Engineer: The starting design is this nanobody: EVKLVESGGGLVQPGGSLRLSCAASGFTFRPFSVGWYRQTPGKQRDLVADILTGNLIDYGDSVKGRFTISRDNTKNTVYLQMNSLKPEDTAVYYCAAEKLSAPSPTYWGQGTQVTVSS

Its target is nitrogen regulatory protein P-II: MKLVIAIVQREDSNNLQRAFVKNDFRATKLATSGGFLSQGNTTFLIGCEDKKVDDVLKIIKQESRAREEIATPHMVSTGYEITQPLKITVGGATCFVVPVDEFKRF

Predicted structure:
Amino acid sequence: MKLVIAIVQREDSNNLQRAFVKNDFRATKLATSGGFLSQGNTTFLIGCEDKKVDDVLKIIKQESRAREEIATPHMVSTGYEITQPLKITVGGATCFVVPVDEFKRF
Amino acid sequence: EVKLVESGGGLVQPGGSLRLSCAASGFTFRPFSVGWYRQTPGKQRDLVADILTGNLIDYGDSVKGRFTISRDNTKNTVYLQMNSLKPEDTAVYYCAAEKLSAPSPTYWGQGTQVTVSS
């Protein structure tokens, strides 16, 4: 048995969660309480069989791939039209694969 | 010995199609993510597509909707169907195999030239 720890950008967390559910993986999202702004990273814990680690890593890689996205500006009125959306780079993941000596449920 | 042998490259007109094949040997094929990267001179290799299973496929943004990757585990072969080819698709296409859960290196083929020009 392995534990996969995935650290992903917040922008990717919902898609990643849905992908785990679709592929029958149980993932626990570690929530941080008290955040002032919705920023930063989200951490997932995914327990799986050894033979499924490649599948889990592939899902993480797909859903966290670096790409450019168009950020829609929040409403800022200056008396001029909003002319162009901002392009930003999002994505990326850091993963740890940890062996699990024992798994117990009480 | 690990071997990845590409075939199917060549010269094609814009709007045309090519099908690349990558035959693999020397390792247990099934747990590997296998796919295609492409490189133009002086640049890094870019992901074109890779596949672990029929449901776990990744495409580079510039090829989505035009290229289709598939694999045949009984023949240890991965295919890349390239449609609606553009001059910017001109590159050397490399087959690559990677086991994401292992520290082993990525294995690379020798590459096959694809040229899209009128």

How does it sit?

Analyst: All structures and outcomes here are computed estimates, not measurements, and numbering is sequential along each chain. The nanobody covers a charged, mostly helical patch. In CDR2, D50 pairs with target K58, while L52 and L56 rest around target D55 and K58. In CDR3, E98 and K99 form salt bridges with target K61 and D54 respectively, and L100 lies against target L57 and K58.

Engineer: What do binder mutations L52→N, L100→I and S101→H do?

Analyst: They are predicted to weaken binding greatly, so the start remains the incumbent. All three original residues touch target D54. The mutant cannot be placed reliably, leaving the cause unclear.

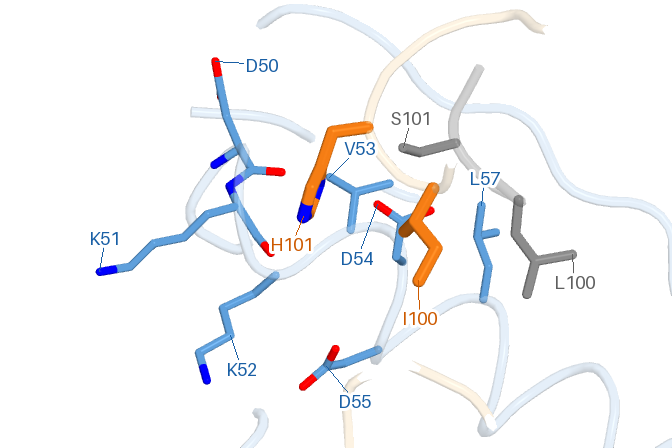
L100→I and S101→H overlaid on the earlier pose, with old side chains gray, new ones orange, and target residues including V53, D54 and L57 blue. Each close-up shows one of several predicted models, with close polar atoms joined by dashes; the discussion ignores those that don't recur across predictions.

Engineer: And L56→I, D58→I and S101→T?

Analyst: The modelled interface improves, making this the incumbent. In a shifted pose, I56 reaches target N23 and F25, I58 trades a salt bridge with target R65 for packing on target I59, and T101 keeps serine's hydrogen bonds to target D54 while adding packing. Binder S33 gains a hydrogen bond to target K58, and binder Y37 and L47 engage target Q62, though binder D61 and K99 lose salt bridges. Better nonpolar contact may outweigh those losses, but no mutation is isolated.

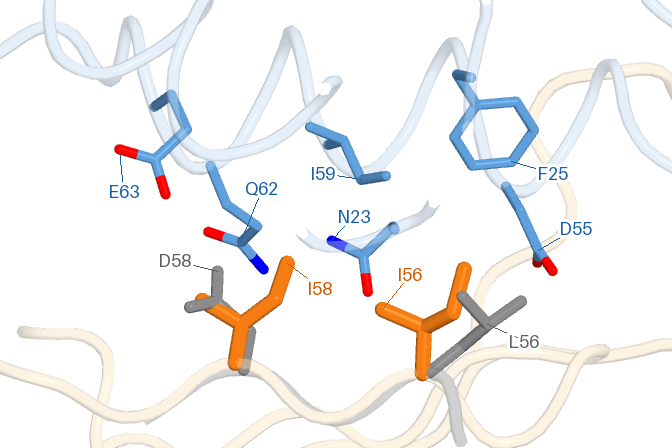
L56→I and D58→I near target N23, F25, I59 and Q62, with the old binder overlaid on the new pose.

Engineer: What about S33→N, S104→Y and T106→E?

Analyst: This design badly underperforms the incumbent in silico. Its placement is uncertain. Binder S104 and T106 have little target contact, so disturbing the S33 bond to target K58 is one possibility.

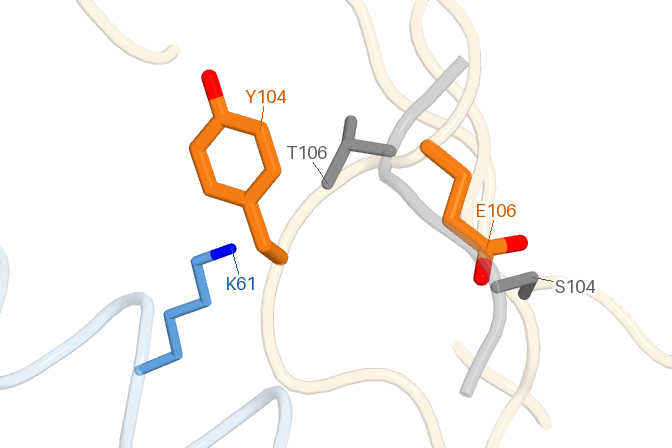
S104→Y and T106→E overlaid near target K61.

Engineer: L52→Y, T53→N and I58→T?

Analyst: Predicted affinity is lower. Y52 packs on target D54 instead of D55, N53 loses a backbone bond to target D55, and T58 loses target I59. The pose shifts, and binder Y37, L47 and D50 release target Q62. Gains, including a salt bridge from E98 to target R65, apparently don't compensate.

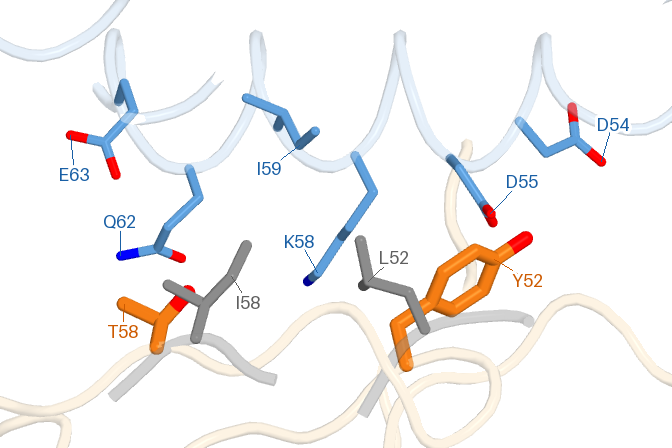
L52→Y and I58→T beside target D54, K58, I59 and Q62.

Engineer: How do L52→E, T53→N and L100→H fare?

Analyst: The modelled interface deteriorates sharply. No dependable pose emerges. Both leucines lie against target K58, and glutamate may also be repelled by target D55.

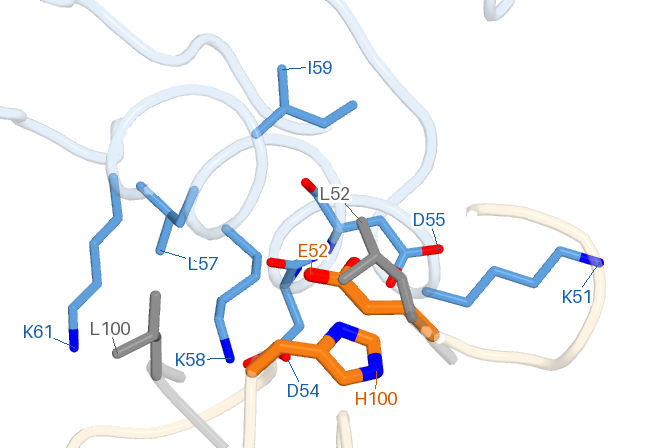
L100→H and L52→E superimposed near target D55, L57 and K58.

Engineer: D50→N, E98→Y and L100→Y?

Analyst: These are expected to reduce affinity greatly. The new contacts are unknown, but both acids that pair with target K58 become neutral, which probably matters.

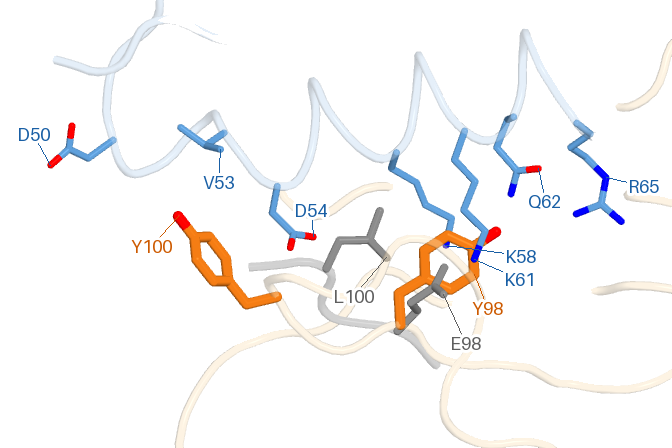
L100→Y and E98→Y overlaid near target D54, K58 and K61.

Engineer: What happens with D50→Q, I58→Q and T106→Y?

Analyst: Predicted affinity is far lower. The geometry is unresolved, though glutamine cannot reproduce D50's salt bridge to target K58 and may suit target I59 less than isoleucine does.

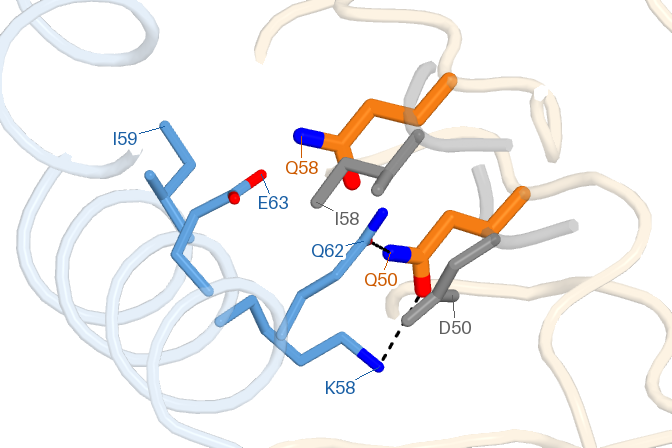
I58→Q and D50→Q beside target K58, I59 and Q62.

Engineer: And D50→K, I56→V and E98→A?

Analyst: They are predicted to weaken binding severely. The nanobody finds no clear position. Replacing the acidic partners of target K58 with lysine and alanine plausibly turns attraction into repulsion.

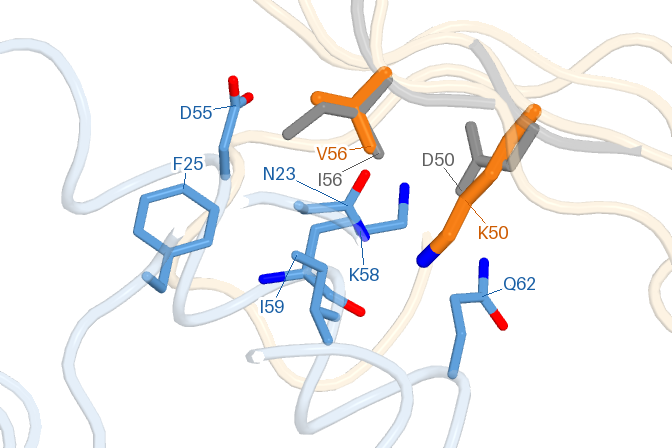
I56→V and D50→K superimposed near target F25, K58 and I59.

Engineer: D50→K with G54→E and L100→K?

Analyst: That also underperforms heavily in silico. Only the incumbent's pose is a usable guide, and it suggests like charges meeting: both lysines near target K58, and glutamate near target D55.

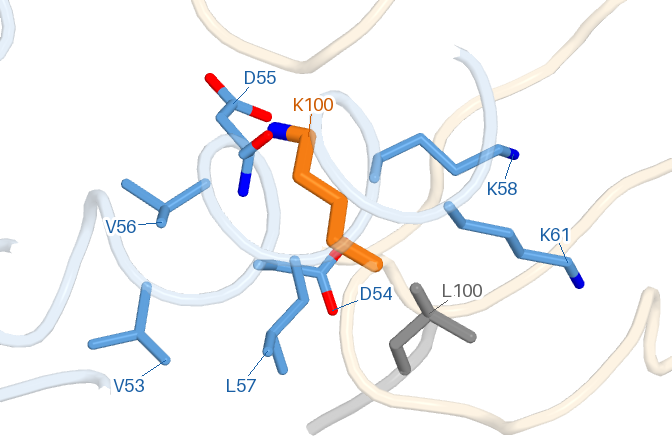
L100→K overlaid near target L57, K58 and K61.

Engineer: What about S33→D, E98→W and L100→Q?

Analyst: A large drop in affinity is expected. Aspartate might suit target K58, but tryptophan forfeits E98's salt bridges and glutamine replaces nonpolar L100. Without a trustworthy pose, these remain inferences.

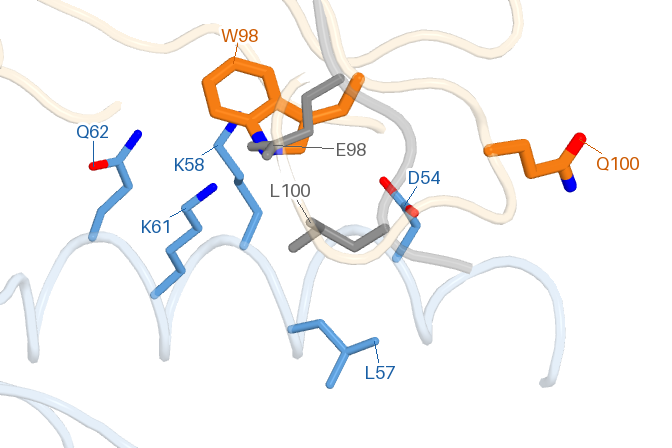
L100→Q and E98→W superimposed near target L57, K58 and K61.

Engineer: L52→F, I56→Y and T106→F?

Analyst: The modelled interface deteriorates markedly. Its arrangement is uncertain, but aromatic rings may be too bulky where binder L52 and I56 fit against the target around D55.

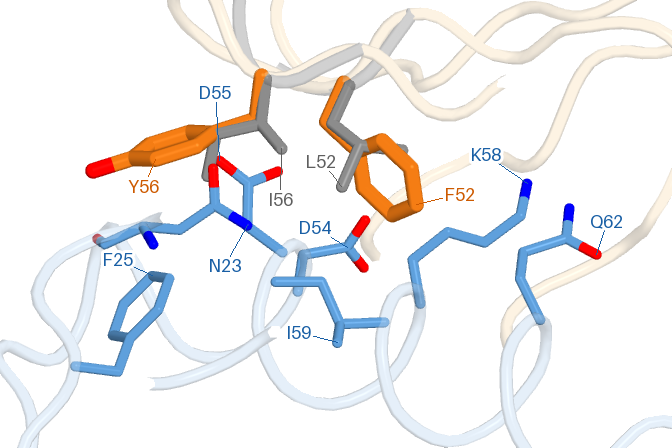
I56→Y and L52→F overlaid near target F25, D55 and I59.

Engineer: How about S33→N, L52→I and I58→Y?

Analyst: Predicted affinity falls steeply. No convincing pose forms. Binder S33 and L52 both meet target K58, and I58 meets target I59, so altered shapes may spoil a close fit.

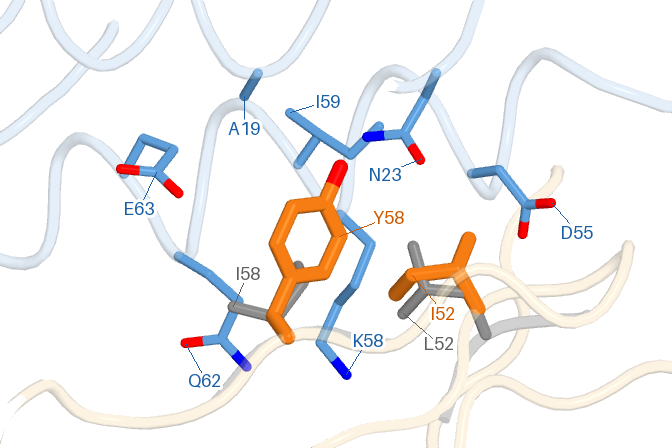
L52→I and I58→Y superimposed near target K58, I59 and Q62.

Engineer: D50→L, L52→F and K99→E?

Analyst: Binding is predicted to be much weaker. The mutant's contacts can't be assigned. Binder K99 only grazes target D54, so losing D50's bonds to target K58 and Q62 seems a likelier contributor.

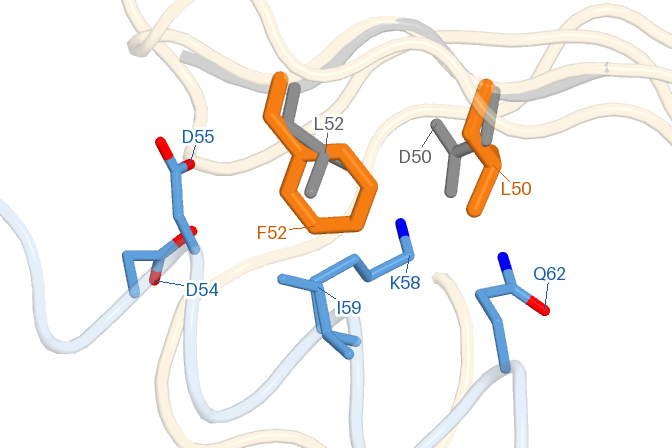
L52→F and D50→L overlaid near target D55, K58 and Q62.

Engineer: And S33→N, I58→V and T101→N?

Analyst: Although chemically modest, these underperform by a wide margin in silico. The original residues touch target K58, I59 and D54 respectively, but with the new placement unsettled, contacts don't explain so large a loss.

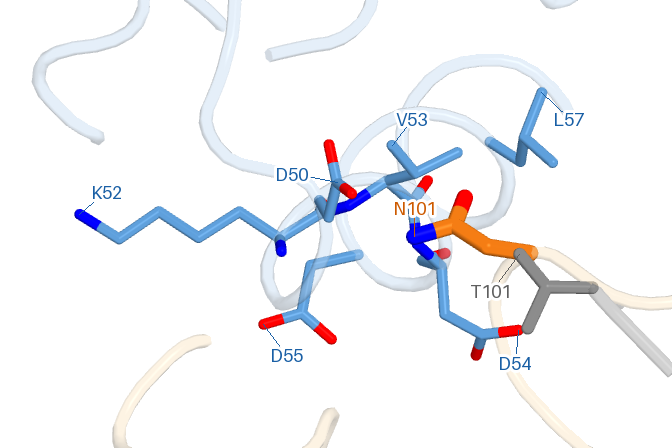
T101→N superimposed near target V53 and D54.

Engineer: What do D50→Y, E98→D and K99→G give?

Analyst: They are expected to reduce affinity sharply. The pose is doubtful. Tyrosine removes a charge facing target K58, and the shorter aspartate may not span target K58 and K61 as glutamate does.

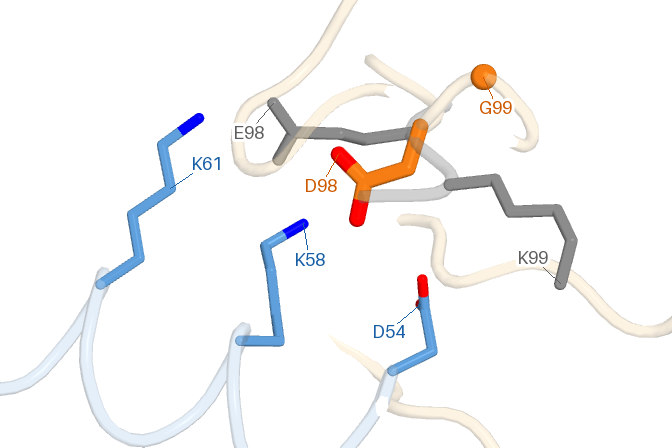
E98→D and K99→G overlaid near target D54, K58 and K61.

Engineer: S33→Q, L100→Y and T101→H?

Analyst: The modelled interface deteriorates greatly. Every side chain grows, perhaps crowding the helix around target D54 and K58, though there is no reliable structure to confirm it.

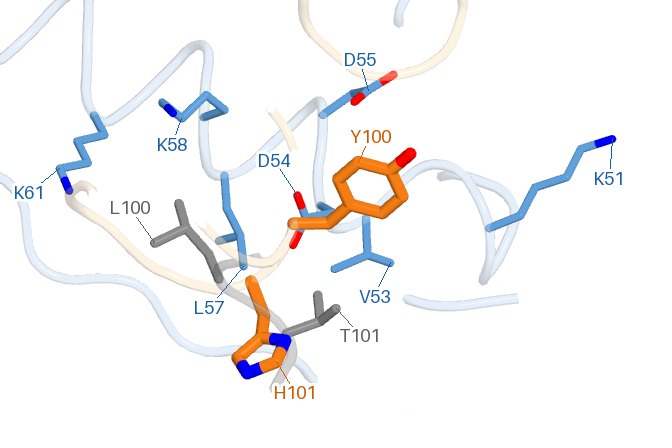
L100→Y and T101→H superimposed near target V53, D54 and L57.

Engineer: What about P31→D, G54→S and P105→E?

Analyst: This design outperforms the incumbent in silico and replaces it. Binder S54 keeps glycine's backbone hydrogen bond to target D55 and adds one through its hydroxyl, a good partner for a carboxylate. D31 only brushes target D54, and E105 makes no lasting contact, as neither proline did. The added bond is a plausible reason, but replacing the prolines could also alter the loops.

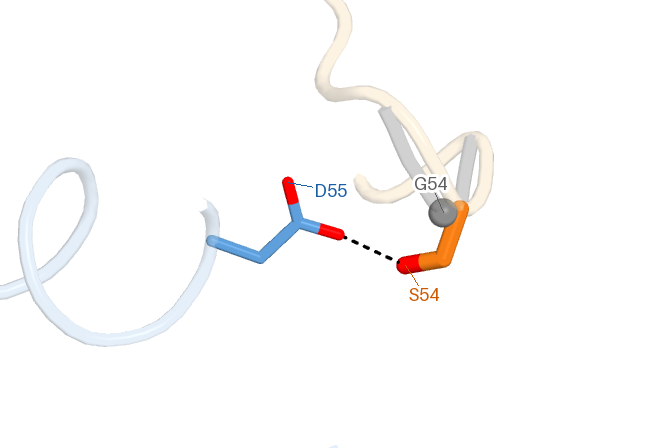
G54→S beside target D55.

Engineer: From there, S54→F, I58→R and T101→I?

Analyst: Predicted affinity is much lower. The binder's position becomes unclear. Hydroxyls that bond to target D55 and D54 disappear, and arginine may fit poorly against target I59.

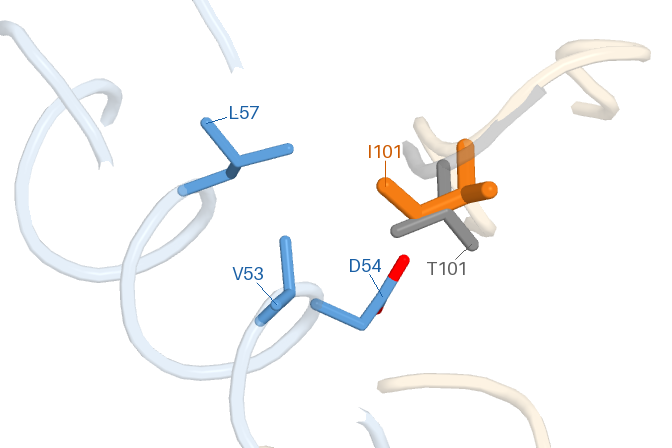
T101→I overlaid near target V53, D54 and L57.

Engineer: And D50→N, I56→F and E98→I?

Analyst: They are predicted to weaken binding drastically. No credible pose results. Both acidic partners of target K58 are gone again, and phenylalanine may crowd target N23 and F25.

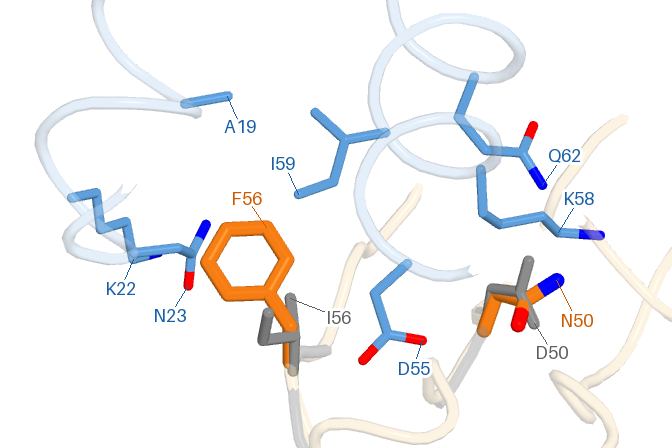
I56→F and D50→N superimposed near target N23, K58 and I59.

Engineer: Which design comes out best?

Analyst: The one carrying L56→I, D58→I and S101→T, followed by P31→D, G54→S and P105→E. It far outperforms the start in silico, with moderate confidence in its predicted interface: EVKLVESGGGLVQPGGSLRLSCAASGFTFRDFSVGWYRQTPGKQRDLVADILTSNIIIYGDSVKGRFTISRDNTKNTVYLQMNSLKPEDTAVYYCAAEKLTAPSETYWGQGTQVTVSS

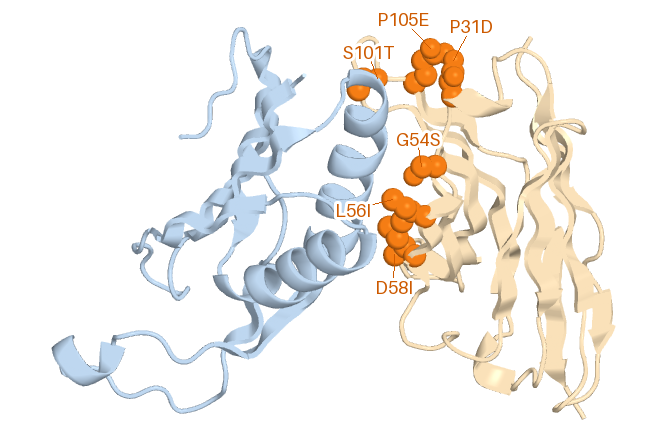
The final complex, with the target pale blue, the binder pale orange, and side chains that differ from the start as orange spheres.

Engineer: So what does this target want from a binder?

Analyst: The predictions favor acids at binder positions 50 and 98, both facing target K58, with the glutamate also reaching target K61. They favor small hydroxyl residues: S33 for target K58, T53 and S54 for target D55, and T101 for target D54. Aliphatic binder residues supply the packing, with L52, I56 and I58 around target I59, and L100 against target L57 and the neighboring lysines. Framework Y37 and L47 hold target Q62.

Designs that remove those acids, put aromatic or charged residues at the packing positions, or enlarge the small hydrogen bonders all have lower predicted affinity. Because mutations always come in groups, these preferences describe a pattern, and no single residue's contribution is established.